Q: The target is Group-specific protein from the Bacillus cereus group.

Target sequence: MKNMNLLSIYRDNNGIYLYLGEEVTTKEQFQWSEPSAYIPLNRTFDIDILEEILEENNINTKFNELITNPELIQTIKEEFM

Starting binder: MKKNFKFLEKISEISVNTLIEKGYIPEDEELEVREYEKDGDFAEIQIFANGLTLTIRQYYEKEGDEERIKGLIISFEVN

A: Every structure and outcome here is a computed view of the interface, not a laboratory measurement.

Q: The first step gives the binder glutamate in place of Ser15, leucine in place of Thr18 and isoleucine in place of Gly71. Does that hurt or help?

A: It hurts predicted binding badly. No reliable pose emerges, so the cause is unclear. Ser15 lies near target Leu66 and Leu72, where a charge may be unwelcome. The starting design remains the template, the best so far.

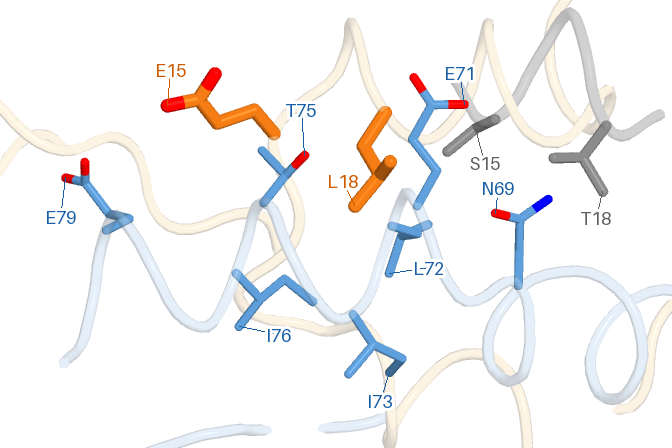
Leucine in place of Thr18 and glutamate in place of Ser15, overlaid on the template's pose near target Asn69 and Leu72, with old side chains gray, new ones orange and target residues blue. Throughout, dashed lines are the polar contacts of just the one model drawn; a bond that most other predictions lack is treated as absent in the text.

Q: Do asparagine in place of Tyr24 and phenylalanine in place of Leu72 hurt binding?

A: No, predicted binding is essentially unchanged, so the template stays. In the loop, Asn24 loses tyrosine's hydrogen bond to target Glu65. On the fourth strand, Phe72 keeps leucine's contacts with target Ile9, Ile76 and Phe80, suggesting that this patch accepts either hydrophobic shape.

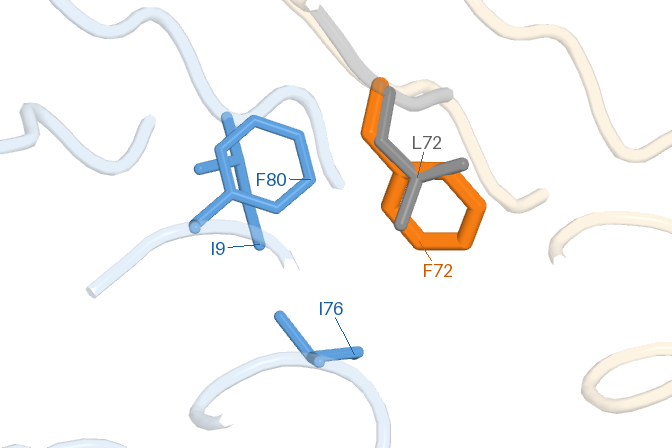
Phenylalanine in place of Leu72, beside target Ile9, Ile76 and Phe80.

Q: Do tryptophan in place of Ile14 and valine in place of Tyr24 loosen the binder's hold?

A: Yes, the modelled hold is greatly reduced. On the first helix, Ile14 meets target Glu71, Leu72 and Thr75, whereas tryptophan, perhaps too bulky, keeps only the glutamate. Val24 also loses target Glu65.

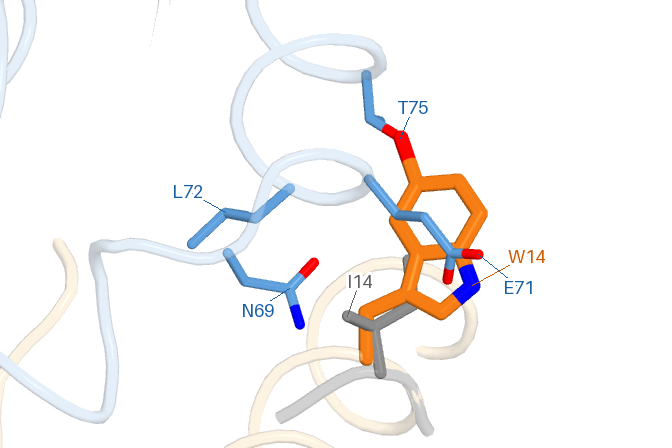
Tryptophan in place of Ile14, beside target Glu71, Leu72 and Thr75.

Q: What happens with phenylalanine in place of Thr18 and lysine in place of Arg68?

A: Predicted binding stays level, and neither is kept. Phe18 trades a hydrogen bond to target Asn69 for packing against target Glu65, which binder Lys22 and Tyr24 give up. Position 68 has no lasting contact either way.

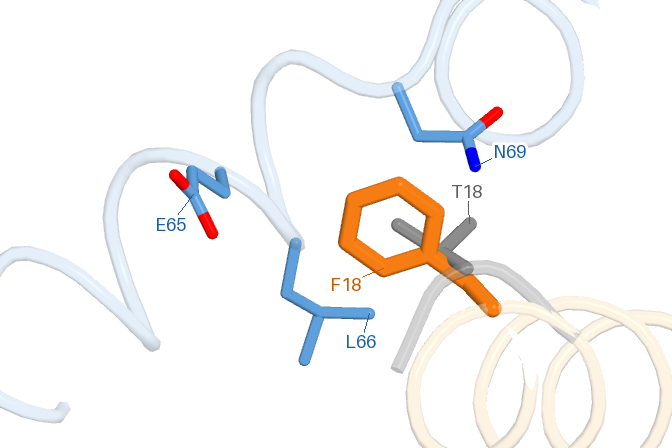
Phenylalanine in place of Thr18, beside target Glu65, Leu66 and Asn69.

Q: Would one expect weaker binding with lysine in place of Glu13 and alanine in place of Gly71?

A: No, better binding is expected, and both enter the template. Gly71 only grazes the target, while alanine's methyl rests against target Tyr10 and Thr25. Alanine may also steady the strand. Position 13 makes no stable contact, so Ala71 is the likelier cause, though this step cannot separate them.

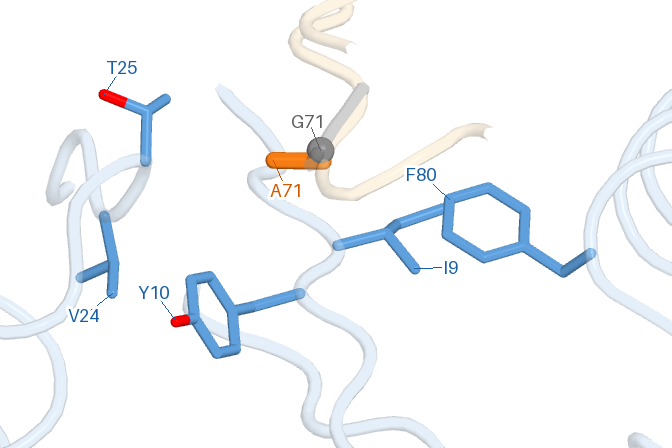
Alanine in place of Gly71, beside target Tyr10 and Thr25.

Q: Is the binder stronger or weaker with valine in place of Phe7, glycine in place of Ala71 and threonine in place of Ile74?

A: Much weaker, by prediction. Val7 loses the ring's contacts with target Thr75 and Ile76, and Gly71 gives up the methyl's packing. The pose shifts, with the backbone at position 74 bonding to target Ile9 instead of Leu7.

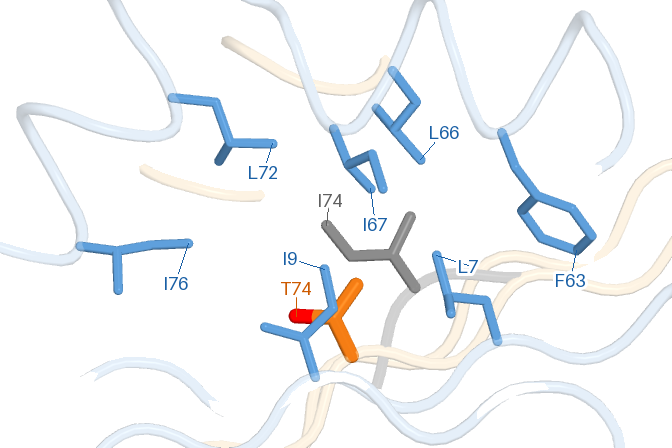
Threonine in place of Ile74, beside target Leu7, Ile9 and Phe63.

Q: Do phenylalanine in place of Thr18 and phenylalanine in place of Ile69 hurt or help?

A: Neither, as modelled, so the template stands. Phe18 again takes over packing against target Glu65. Phe69 meets target Glu79 and Phe80 as isoleucine does, so the ring finds no new partner.

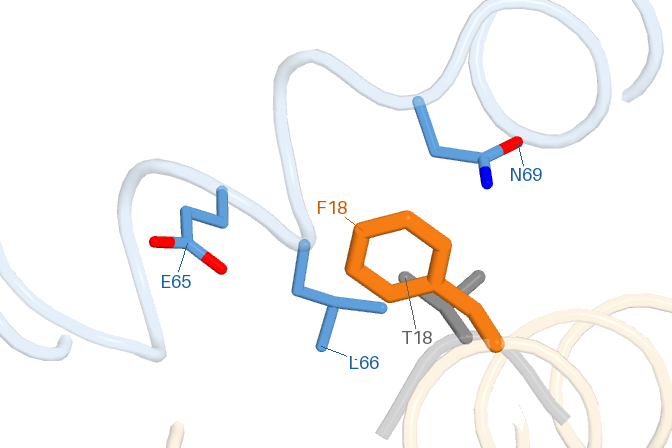
Phenylalanine in place of Thr18, near target Glu65, Leu66 and Asn69.

Q: Do proline in place of Arg57 and glutamate in place of Ile73 hurt binding?

A: Yes, predicted binding suffers severely, with no dependable pose. In the template, Arg57 forms a salt bridge with target Glu23, and Ile73 lies against target Leu6, Ser8, Glu23 and Thr25. Proline removes that bridge and may distort the third strand, while glutamate could repel target Glu23.

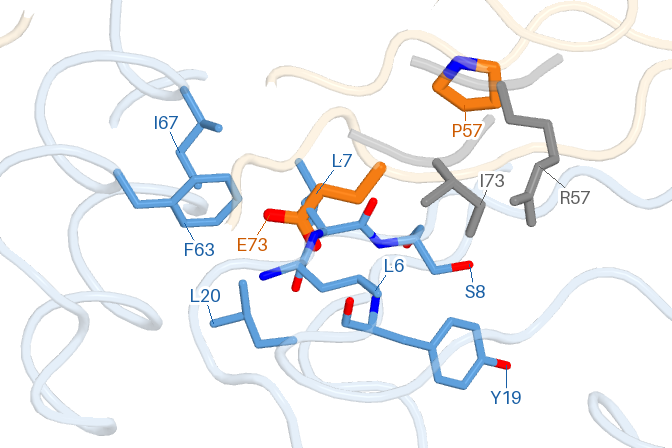
Glutamate in place of Ile73 and proline in place of Arg57, overlaid on the template's pose near target Leu6, Leu7 and Ser8.

Q: Is the hold reduced by phenylalanine in place of Lys70, threonine in place of Leu72 and tryptophan in place of Ile74?

A: Yes, the computed hold falls sharply. The bonds between backbones survive, but Thr72 loses packing against target Ile9, Ile76 and Phe80, probably being too small and polar. Phe70 loses a hydrogen bond to the backbone of target Thr25. Trp74 gains hydrophobic contacts, including target Phe63 and Ile67, without rescuing the combination.

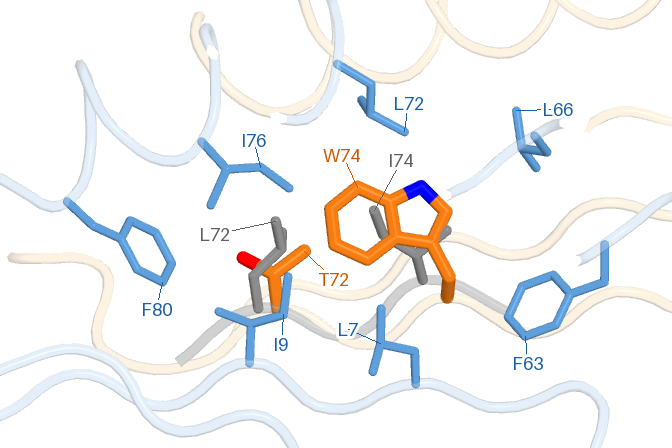
Tryptophan in place of Ile74 and threonine in place of Leu72, beside target Ile9, Phe63, Ile76 and Phe80.

Q: What happens with phenylalanine in place of Ile11, asparagine in place of Tyr59 and histidine in place of Lys70?

A: Predicted binding deteriorates greatly. Ile11 touches target Leu72 and Thr75, Tyr59 touches target Thr25, and Lys70 engages target Tyr10, Arg11 and Thr25. None of the replacements holds a steady contact, so no single edit can be blamed.

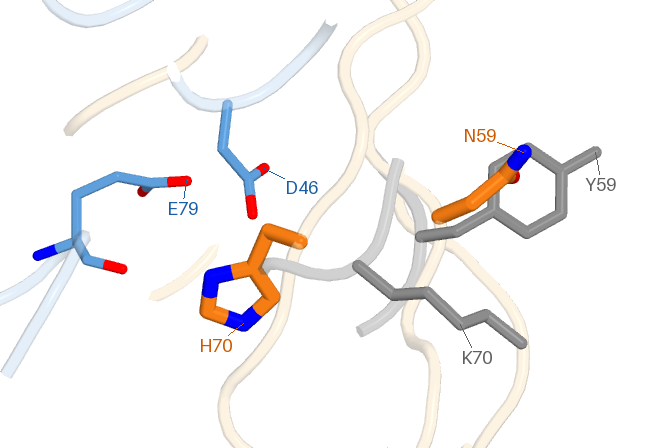
Histidine in place of Lys70 and asparagine in place of Tyr59, with the template overlaid on the new pose near target Asp46 and Glu79.

Q: Would one expect weaker binding with glutamate in place of Ile11 and tryptophan in place of Phe76?

A: Yes, far weaker binding is expected, and the pose is uncertain. Glutamate may bury a charge against target Leu72, and tryptophan may not fit where Phe76 meets target Lys62 and Phe63.

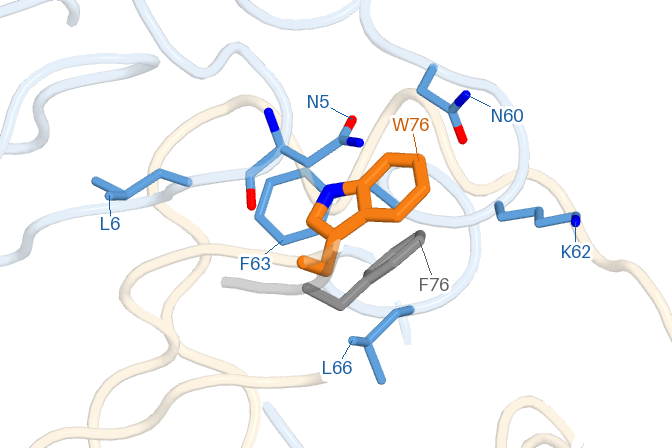
Tryptophan in place of Phe76, overlaid on the template's pose near target Asn5, Lys62 and Phe63.

Q: Is the binder stronger or weaker with phenylalanine in place of Tyr60, proline in place of Ile69 and tyrosine in place of Phe76?

A: Stronger, by prediction, and all three join the template. The backbone bond at position 76 moves from target Asn5 to Met4, and the ring leaves target Lys62 to lie against target Met4, Leu6 and Phe63. Pro69 retains target Glu79 and Phe80, while position 60 has no steady partner. Tyr76's new seating may explain the gain, but it is not tested alone.

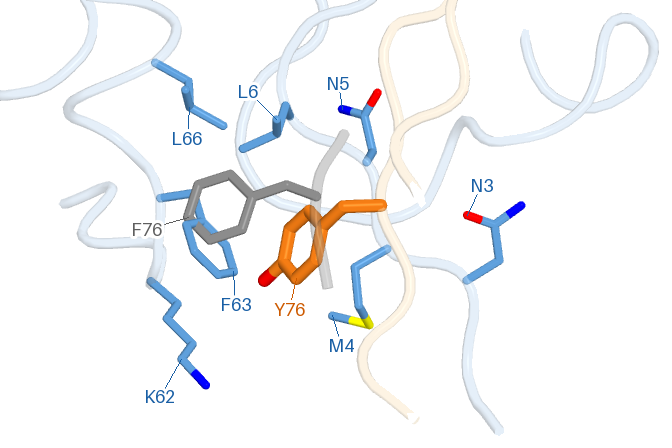
Tyrosine in place of Phe76, beside target Met4, Asn5, Leu6 and Phe63.

Q: Do leucine in place of Phe7, glutamine in place of Ser75 and arginine in place of Tyr76 hurt or help?

A: They hurt predicted binding. Leu7 loses target Thr75, Ile76 and Phe80, and Arg76 leaves target Met4, Leu6 and Phe63 for target Asn5 and Lys62. Gln75 exchanges a hydrogen bond to target Asn3 for contact with target Leu6. Lost aromatic packing is a plausible cause.

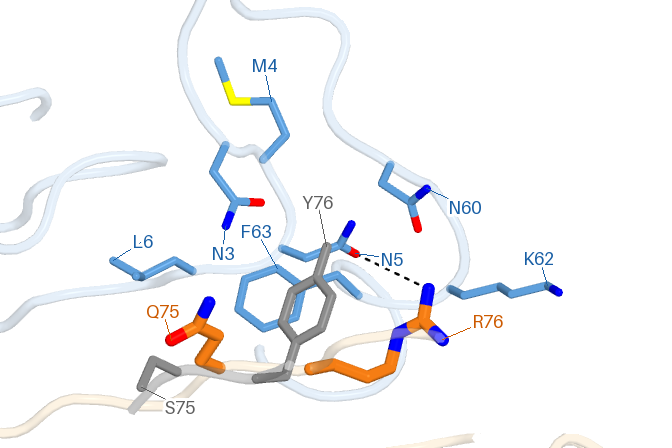
Arginine in place of Tyr76 and glutamine in place of Ser75, beside target Asn5, Leu6 and Lys62.

Q: Do lysine in place of Glu9, leucine in place of Ser15 and alanine in place of Ser75 hurt binding?

A: No, modelled binding is about the same, and the template is unchanged. Leu15 packs against target Leu66 and Leu72, which serine only brushes. Ala75 touches target Leu6 but loses the bond to target Asn3, and position 9 stays unengaged. Gains and losses may cancel.

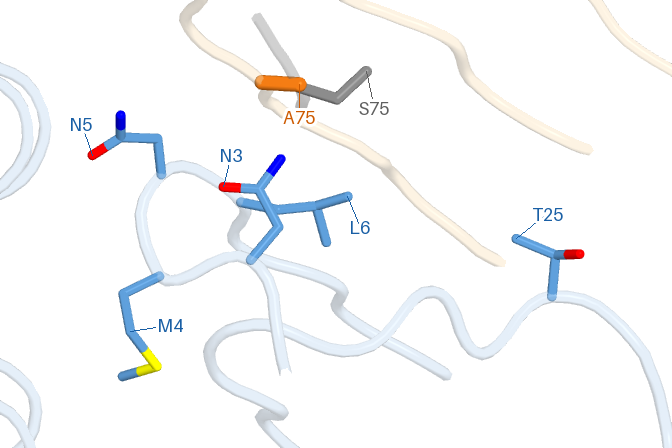
Alanine in place of Ser75, beside target Asn3 and Leu6.

Q: Do phenylalanine in place of Tyr59 and threonine in place of Ile74 loosen the hold?

A: Yes, the predicted hold is reduced. Phe59 still touches target Lys27, and Thr74 keeps the backbone bonds to target Leu6 and Leu7, even adding a hydrogen bond. Binder Val78 loses target Phe63, but the contacts do not clearly explain the decline.

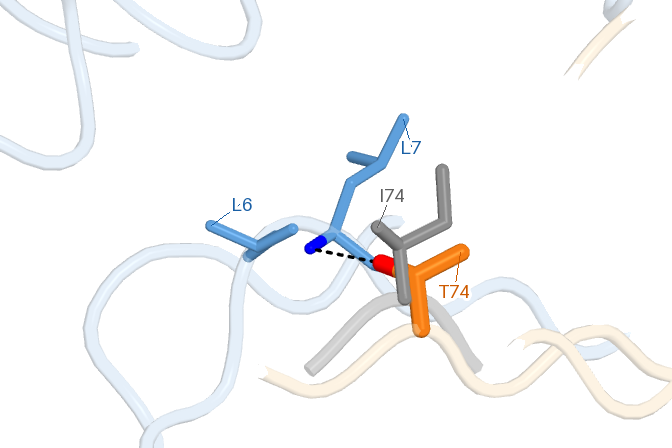
Threonine in place of Ile74, beside target Leu6 and Leu7.

Q: What happens with arginine in place of Lys10, leucine in place of Ile14 and tyrosine in place of Pro69?

A: Predicted binding deteriorates sharply, leaving no trustworthy pose to explain why. In the template, Lys10 meets target Thr75, Ile14 meets target Glu71 and Leu72, and Pro69 meets target Glu79 and Phe80. An earlier template tolerates a ring at position 69, so the mild-looking helix edits may matter.

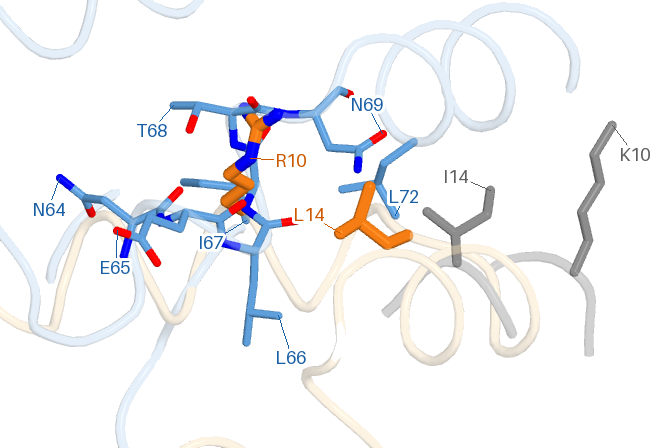
Arginine in place of Lys10 and leucine in place of Ile14, overlaid on the template's pose near target Leu66, Asn69 and Leu72.

Q: Would one expect weaker binding with threonine in place of Pro69 and lysine in place of Leu72?

A: Yes, much weaker binding is expected, with no convincing pose. Lysine would bring a charge among target Ile9, Ile76 and Phe80, which seem to prefer leucine or phenylalanine. Thr69 may contribute too.

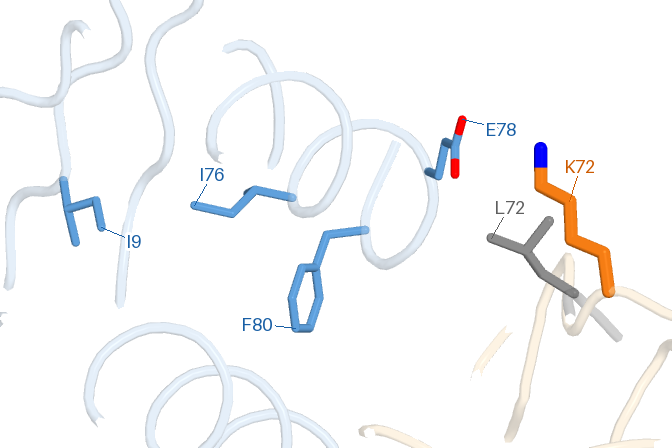
Lysine in place of Leu72, beside target Ile9, Ile76 and Phe80.

Q: Which design is best overall?

A: The template carrying Lys13, Phe60, Pro69, Ala71 and Tyr76. Its interface is confidently modelled, and it is predicted to bind far better than the start.

Final binder: MKKNFKFLEKISKISVNTLIEKGYIPEDEELEVREYEKDGDFAEIQIFANGLTLTIRQYFEKEGDEERPKALIISYEVN

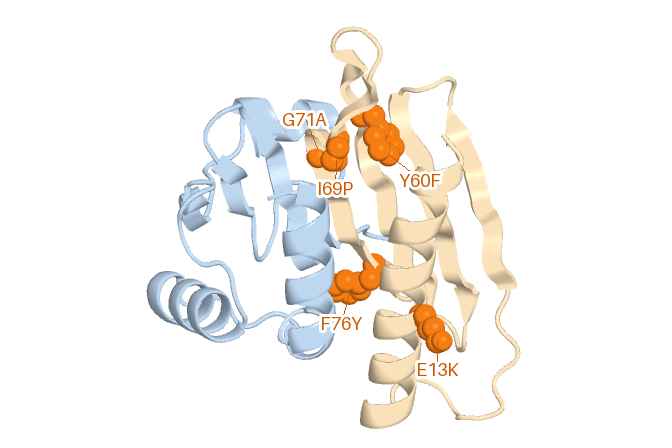
The final complex, with the target pale blue, the binder pale orange and side chains that differ from the start as orange spheres.

Q: What does this target want from a binder?

A: The predictions favor a strand, binder positions 70 to 76, whose backbone pairs with the target between Met4 and Arg11. Along it, they favor lysine at 70, a small alanine at 71, leucine or phenylalanine at 72, isoleucines at 73 and 74, and tyrosine at 76 against target Met4, Leu6 and Phe63. On the helix, they favor hydrophobic Phe7, Ile11 and Ile14, covering the target's helix from Glu71 to Phe80. Binder positions 15, 18, 24 and 75 allow some variety.

They disfavor charged or polar side chains at 11 and 72 to 74, losing the ring at 7 or 76, extra bulk at 11 or 14, and proline at 57. These edits all come in combinations, so each preference is an inference.